The target is a bacterial HIT family protein.

Target sequence: MNFQLHPRLEQDCIEIGRLSLSRLLLMNDSQYPWCILVPEREDISEIYQLSPTDQQQLQQESCLLSKTLAEIYNADKMNIAAIGNMVPQLHIHHIVRYRNDRAWPAPVWGQFDAIPYGKKQLKEQISVIKLAMKAALID

Starting nanobody, numbered sequentially along the chain: QVQLVESGGGLVQAGGSLRLSCAASGITVSRYNMAWYRQDPGKQRALVARIYIVGIALYDDSVKGRFTISRDNAKNTVHLQMNSLKPEDTAVYYCNALKGLDSPDYWGQGTQVTVSS

Co-folded model of the target and the binder:
Amino acid sequence: MNFQLHPRLEQDCIEIGRLSLSRLLLMNDSQYPWCILVPEREDISEIYQLSPTDQQQLQQESCLLSKTLAEIYNADKMNIAAIGNMVPQLHIHHIVRYRNDRAWPAPVWGQFDAIPYGKKQLKEQISVIKLAMKAALID
Amino acid sequence: QVQLVESGGGLVQAGGSLRLSCAASGITVSRYNMAWYRQDPGKQRALVARIYIVGIALYDDSVKGRFTISRDNAKNTVHLQMNSLKPEDTAVYYCNALKGLDSPDYWGQGTQVTVSS
């Protein structure tokens, strides 16, 4: 196998499933509904390193995920970012924001330590995201 | 002023059915993740069922196959159809409207369901 998920992402996230290009992860921070797309390509740290076809596919997957999360969680805003200073493997954050969330209006980075999901809450969130993304999930 | 008003509770024999209704005002039920919780005597409120904005319904394992949550957007109501009731389903049932993971959320005053053996 040529593609491997970065250990930090594996440690900090729960895998939801796979799309055509990307692995779909849930960040284990219950303060925000927060998913991550990781394009399953070897040695990719930046979007521009993907082929033009994969760049288009990533955009399609990101738009679908963003819309799905906004609808499930009734978002005030979506925050989408690729920030790889600690984890160089290309991964795209998709974070549901509310005008009354703990960090508003700041980006979530550097504000508060993560609060892990409880077991029942985690199972519920994985289930609803899987079901809402069912048509795009390949496994 | 958000109000959630539950109705349809009561006394029923084991094996029977009840249909709970939650009438909402001040919010549109199609714009919230709507849920039913129940509070057993001496316990904290526990999730029974949630219907998401996208139409997905999720259930606690103890009620799967027996309970059905549904939404009537035209009447701005949410329902819980409870079939094959057991004495352990005895509780106060609360309607809940949730926007995000934990807020804002709104609660009704509750309706008592009592299942006699």

All structures here are models, and every verdict on binding is computed rather than measured.

## Variant 1: position 32

Changing the nanobody's tyrosine 32 to asparagine is predicted to be very harmful. No reliable binding pose remains, although this CDR1 tyrosine has no steady target contact to lose. The contacts don't explain the result; perhaps the ring supports the loop's shape.

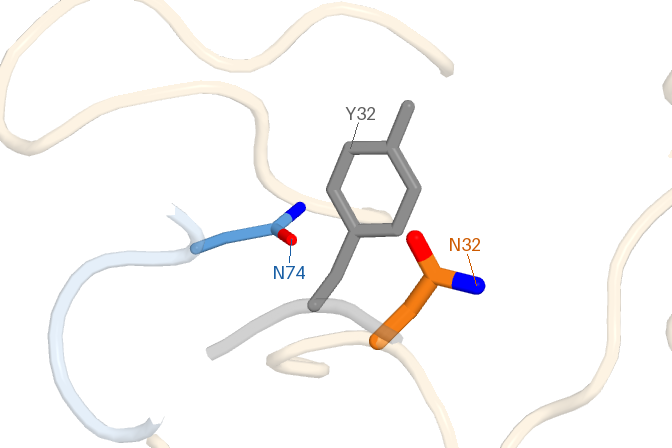
Tyrosine 32 to asparagine near target Asn74, with the old side chain gray, the new one orange and the target blue. The close-ups each come from a single predicted structure, whose polar contacts are dashed; the discussion ignores those that don't recur across predictions.

## Variant 2: positions 31, 52 and 100

With arginine 31 to valine, tyrosine 52 to valine and glycine 100 to arginine, computed binding drops sharply and the pose becomes uncertain. In the baseline, Arg31 hydrogen-bonds to target Asn74, while Tyr52 in CDR2 lies against target Ile72, Glu124 and Val128 and hydrogen-bonds to Glu124. Valine side chains cannot form such bonds, but no single substitution can be blamed.

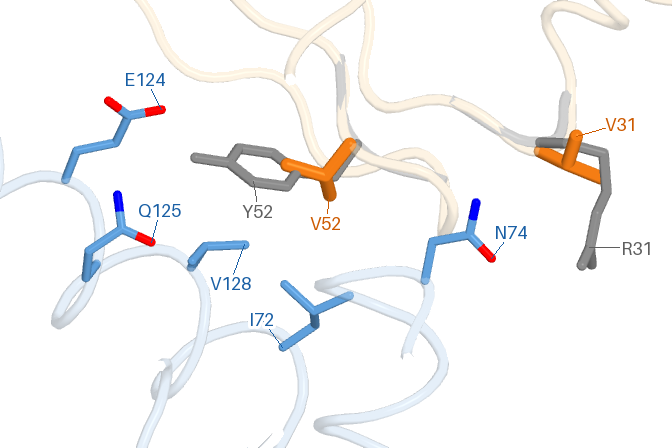
Arginine 31 and tyrosine 52 to valine, overlaid on the baseline pose near target Ile72, Asn74, Glu124 and Val128.

## Variant 3: position 33

The calculation strongly disfavors asparagine 33 to tyrosine. The small CDR1 amide hydrogen-bonds to the backbone of target Ile72. A bulky ring probably cannot fit so close to the main chain, and the variant finds no convincing pose.

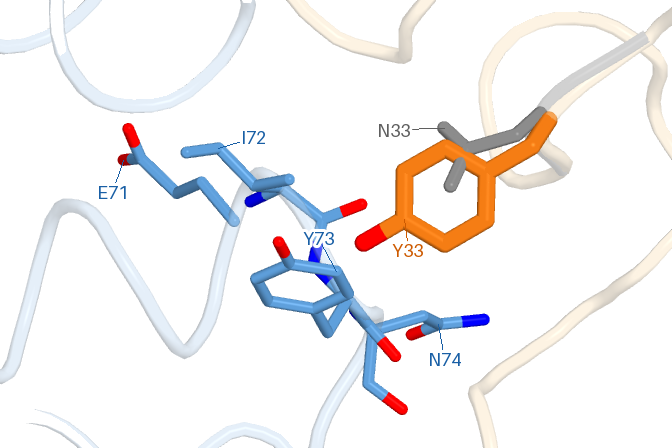
Asparagine 33 to tyrosine, overlaid on the baseline pose beside target Glu71 through Asn74.

## Variant 4: position 56

Isoleucine 56 to tyrosine sends computed binding far down, leaving no dependable pose. This CDR2 isoleucine rests on a hydrophobic patch of target helix formed by Val128, Leu131 and Ala132. Tyrosine may be too long and polar for it.

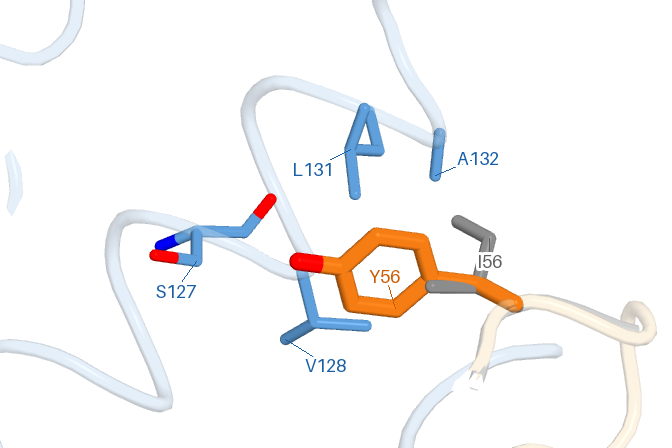
Isoleucine 56 to tyrosine, overlaid on the baseline pose near target Val128, Leu131 and Ala132.

## Variant 5: positions 31, 56 and 103

Together, arginine 31 to glutamate, isoleucine 56 to valine and serine 103 to alanine are predicted to be very harmful. The model cannot place the nanobody reliably. Glutamate reverses a charge beside target Asn74, valine offers the hydrophobic patch less surface, and alanine replaces a CDR3 serine that only grazes target Asn100. Their effects cannot be separated.

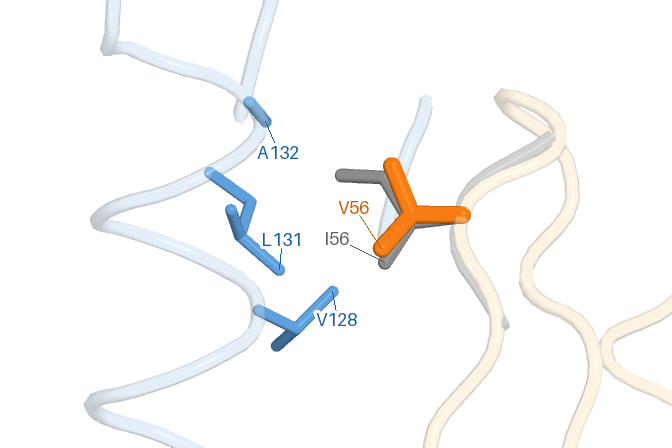
Isoleucine 56 to valine, overlaid on the baseline pose near target Val128, Leu131 and Ala132.

## Variant 6: position 52

On its own, tyrosine 52 to threonine is heavily disfavored by the calculation, again without a settled pose. Threonine keeps a hydroxyl but, like valine, is short. It probably cannot both cover target Ile72 and Val128 and reach Glu124.

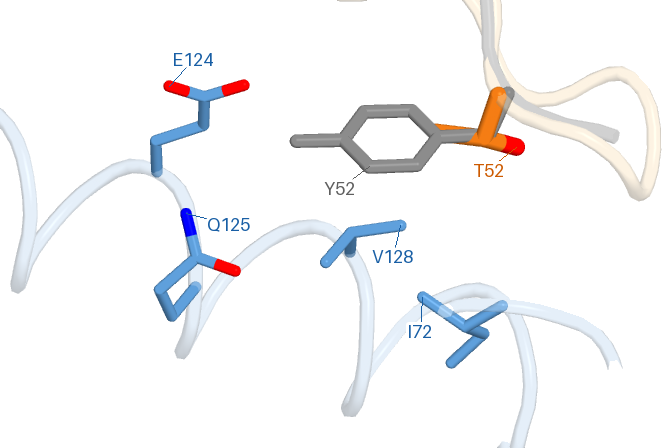
Tyrosine 52 to threonine, overlaid on the baseline pose near target Ile72, Glu124 and Val128.

## Variant 7: position 50

Computed binding falls steeply with arginine 50 to serine. The CDR2 arginine forms a salt bridge with target Glu124, and serine has neither the charge nor the reach for it. No trustworthy pose survives, suggesting that this pair anchors the interface.

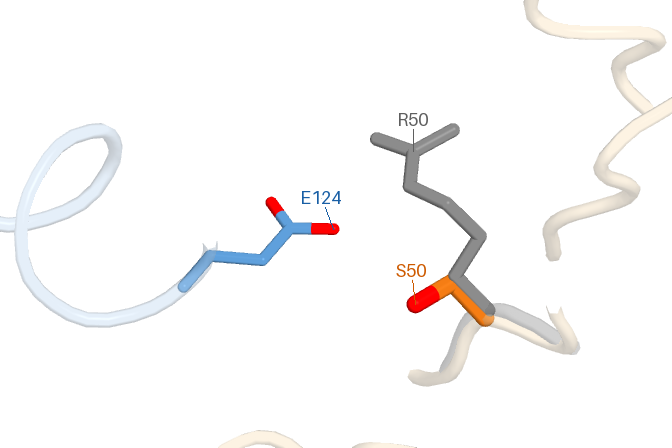
Arginine 50 to serine, overlaid on the baseline pose opposite target Glu124.

## Variant 8: position 31

Arginine 31 to serine is predicted to be harmful. The backbone hydrogen bond to target Asn74 persists, but the side-chain bond disappears, which may account for the decline. The starting design remains the baseline.

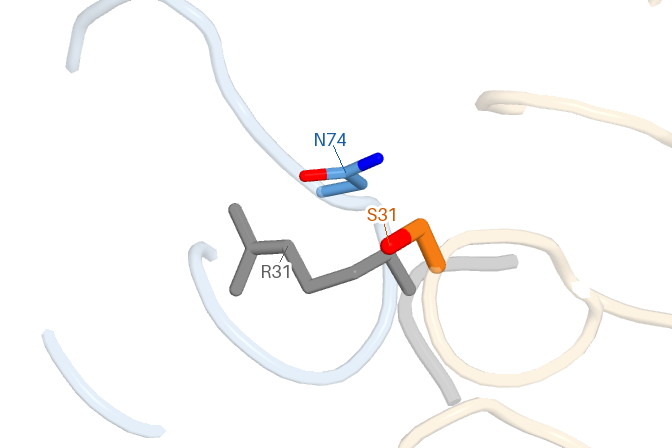
Arginine 31 to serine beside target Asn74.

## Variant 9: position 100

For glycine 100 to asparagine, computed binding goes down substantially. The CDR3 glycine only brushes target Tyr73 and Tyr98, whereas asparagine presses against Tyr98. Meanwhile, the nanobody's Lys99 loses its salt bridge to target Asp76 and its packing against Asn74 and Tyr98. The added side chain seems to displace a more valuable neighbor.

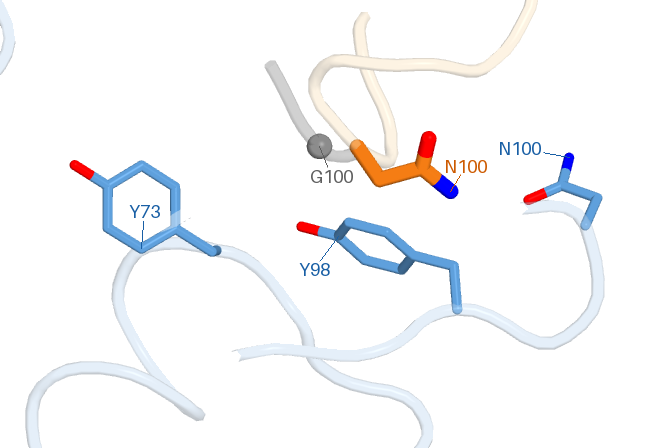
Glycine 100 to asparagine near target Tyr73, Tyr98 and Asn100.

## Variant 10: position 58

The calculation favors leucine 58 to phenylalanine, which becomes the baseline. In CDR2, leucine touches target Glu124, Ser127 and Val128; the ring keeps the first two and may lie better along the helix. In CDR3, Leu101 gains a backbone hydrogen bond to target Tyr98 and Asp102 meets target Gln31. Nanobody Tyr52, Ile56 and Lys99 lose some packing, so the contacts give no simple explanation.

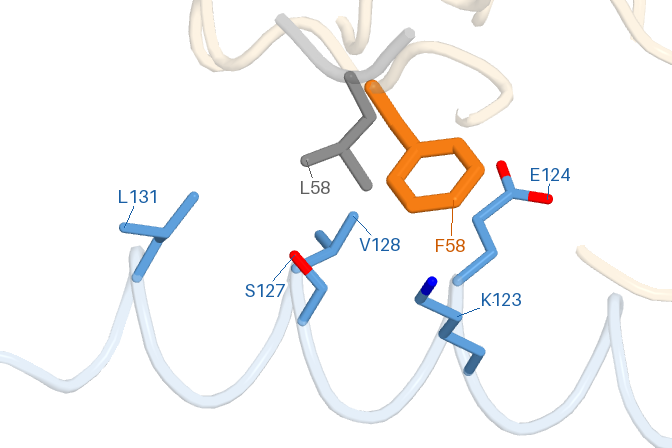
Leucine 58 to phenylalanine near target Glu124, Ser127 and Val128.

## Variant 11: position 58

Phenylalanine 58 to methionine lowers computed binding. Methionine regains target Val128, but the new CDR3 contacts with target Tyr98 and Gln31 vanish. Both leucine and methionine reach Val128 yet trail phenylalanine, suggesting that a flat, rigid ring matters more than that contact.

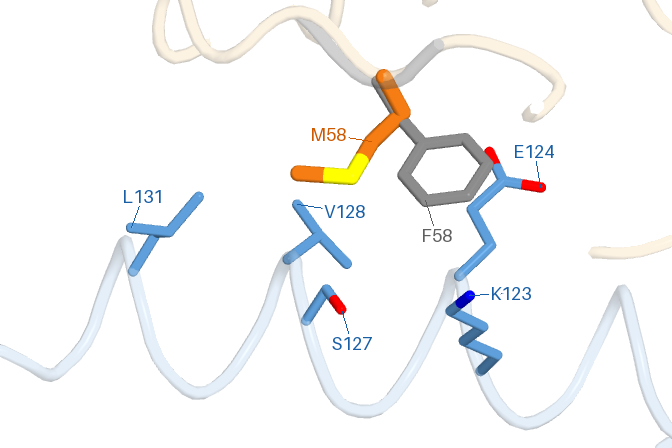
Phenylalanine 58 to methionine near target Glu124, Ser127 and Val128.

## Variant 12: position 53

Isoleucine 53 to serine is predicted to be helpful and is carried forward. Where the CDR2 isoleucine merely leans on target Asn74, serine hydrogen-bonds to it and to the backbone of target Glu71. Nanobody Asn33 and the Lys99 backbone also bond to Asn74, while Arg31 loses its backbone bond there. A small polar group appears to suit this polar spot.

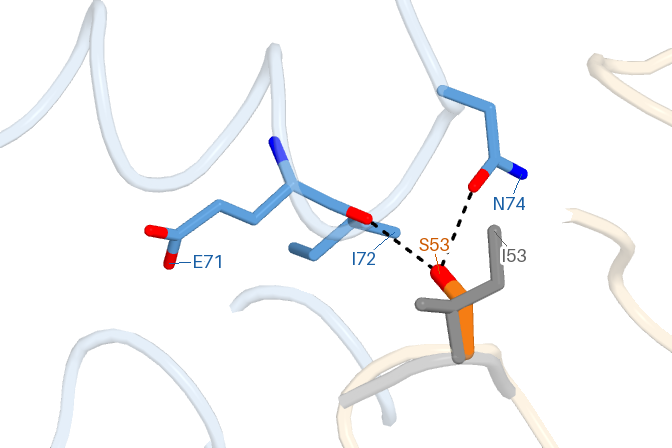
Isoleucine 53 to serine near target Glu71, Ile72 and Asn74.

## Variant 13: position 98

Leucine 98 to phenylalanine is strongly disfavored by the calculation. Either side chain at this CDR3 position hardly meets target Asn74. Yet nanobody Asn33 and Ser53 lose their bonds to Asn74, and framework Asp61 loses its salt bridge to target Lys123. The larger ring may shift how the nanobody sits.

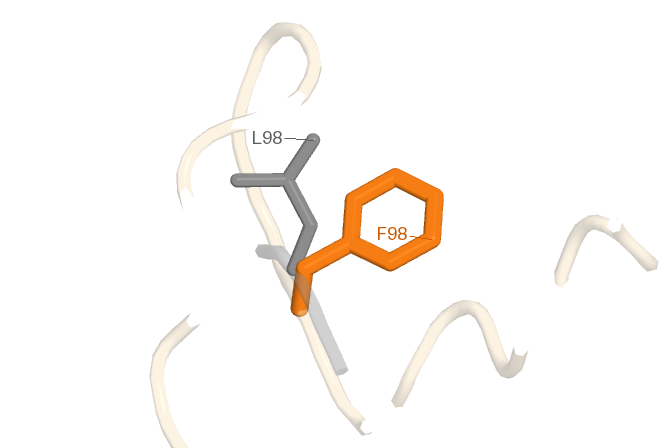
Leucine 98 to phenylalanine, with no target residue close enough to draw.

## Variant 14: positions 31, 33 and 103

Combining arginine 31 to lysine, asparagine 33 to glutamine and serine 103 to threonine leaves computed binding about level. Glutamine gives up the hydrogen bonds to target Ile72 and Asn74, while threonine gains contact with target Tyr98. Losses and gains may cancel, and the baseline stays.

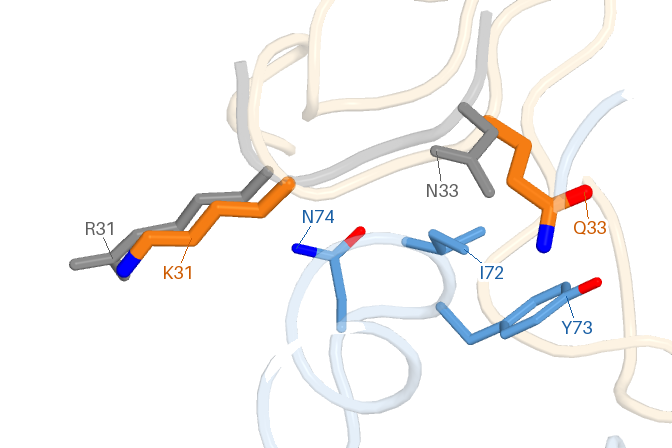
Asparagine 33 to glutamine and arginine 31 to lysine near target Ile72, Tyr73 and Asn74.

## Variant 15: position 31

Alone, arginine 31 to lysine is predicted to be harmless, though no improvement, and is not kept. In this baseline arginine only skims target Asn74. Lysine does the same and preserves the charge.

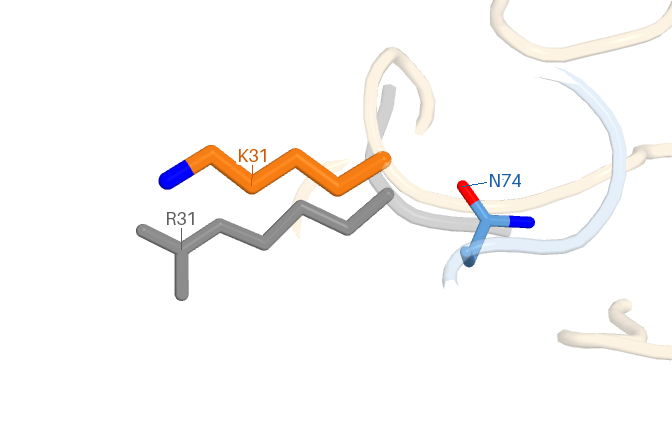
Arginine 31 to lysine beside target Asn74.

## Variant 16: position 28

Threonine 28 to isoleucine makes little difference to computed binding. Neither residue at this CDR1 position steadily touches the target, and the baseline keeps threonine.

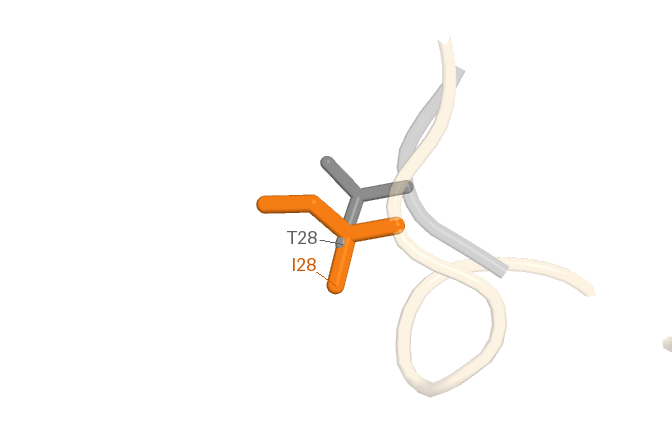
Threonine 28 to isoleucine, with no target residue close enough to draw.

## Variant 17: positions 57, 102 and 103

With alanine 57 to leucine, aspartate 102 to glycine and serine 103 to threonine, computed binding goes up, and all three are kept. None of the old residues steadily contacts the target, and neither does Leu57. Gly102 now grazes target Ser30 and Gln31, and Thr103 settles against target Tyr98. Elsewhere, nanobody Ile56 regains target Val128, while Ser53 loses its bond to target Glu71. Threonine's added methyl may help, but no variant isolates it.

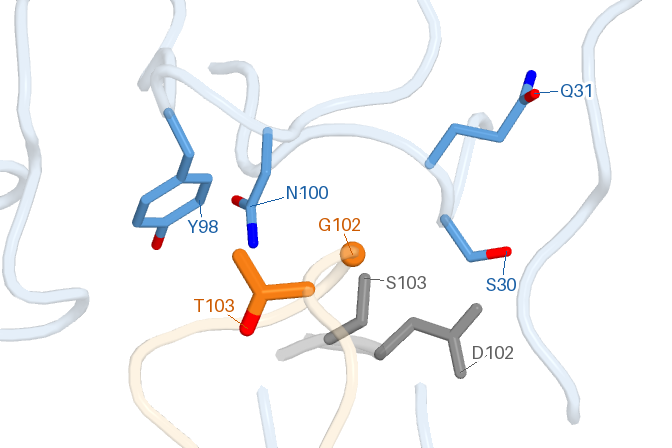
Serine 103 to threonine and aspartate 102 to glycine near target Ser30, Gln31, Tyr98 and Asn100.

## What the predictions favor

Variant 17 is the best design, with a confidently modeled interface and far better predicted binding than the start. It carries Ser53, Leu57, Phe58, Gly102 and Thr103.

Final sequence: QVQLVESGGGLVQAGGSLRLSCAASGITVSRYNMAWYRQDPGKQRALVARIYSVGILFYDDSVKGRFTISRDNAKNTVHLQMNSLKPEDTAVYYCNALKGLGTPDYWGQGTQVTVSS

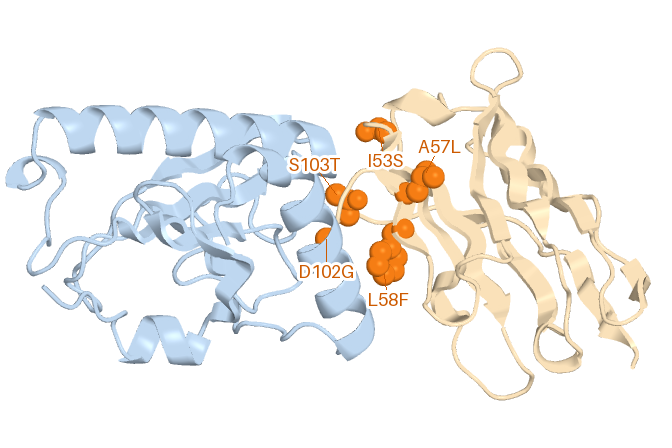
The final complex, with the target pale blue, the nanobody pale orange and the substituted side chains as orange spheres.

Along the target helix bearing Glu124, the predictions favor nanobody Arg50 for the salt bridge, Tyr52 for reach and packing, isoleucine at 56 for the hydrophobic patch, and an aromatic ring at 58. Framework Asp60 and Asp61 pair with target Lys120 and Lys123, though neither aspartate is varied here.

Around target Asn74, they favor compact hydrogen-bonding residues such as the nanobody's Asn33 and Ser53. In CDR3, Lys99 bridges to target Asp76, Leu101 nestles among target Pro33, Tyr73, Tyr117 and Gln125, and Thr103 rests on target Tyr98.

The calculation argues against shortening nanobody positions 50 or 52, placing large rings at 33, 56 or 98, and adding a side chain at Gly100. It also favors keeping Tyr32, which appears to matter even without a steady target contact.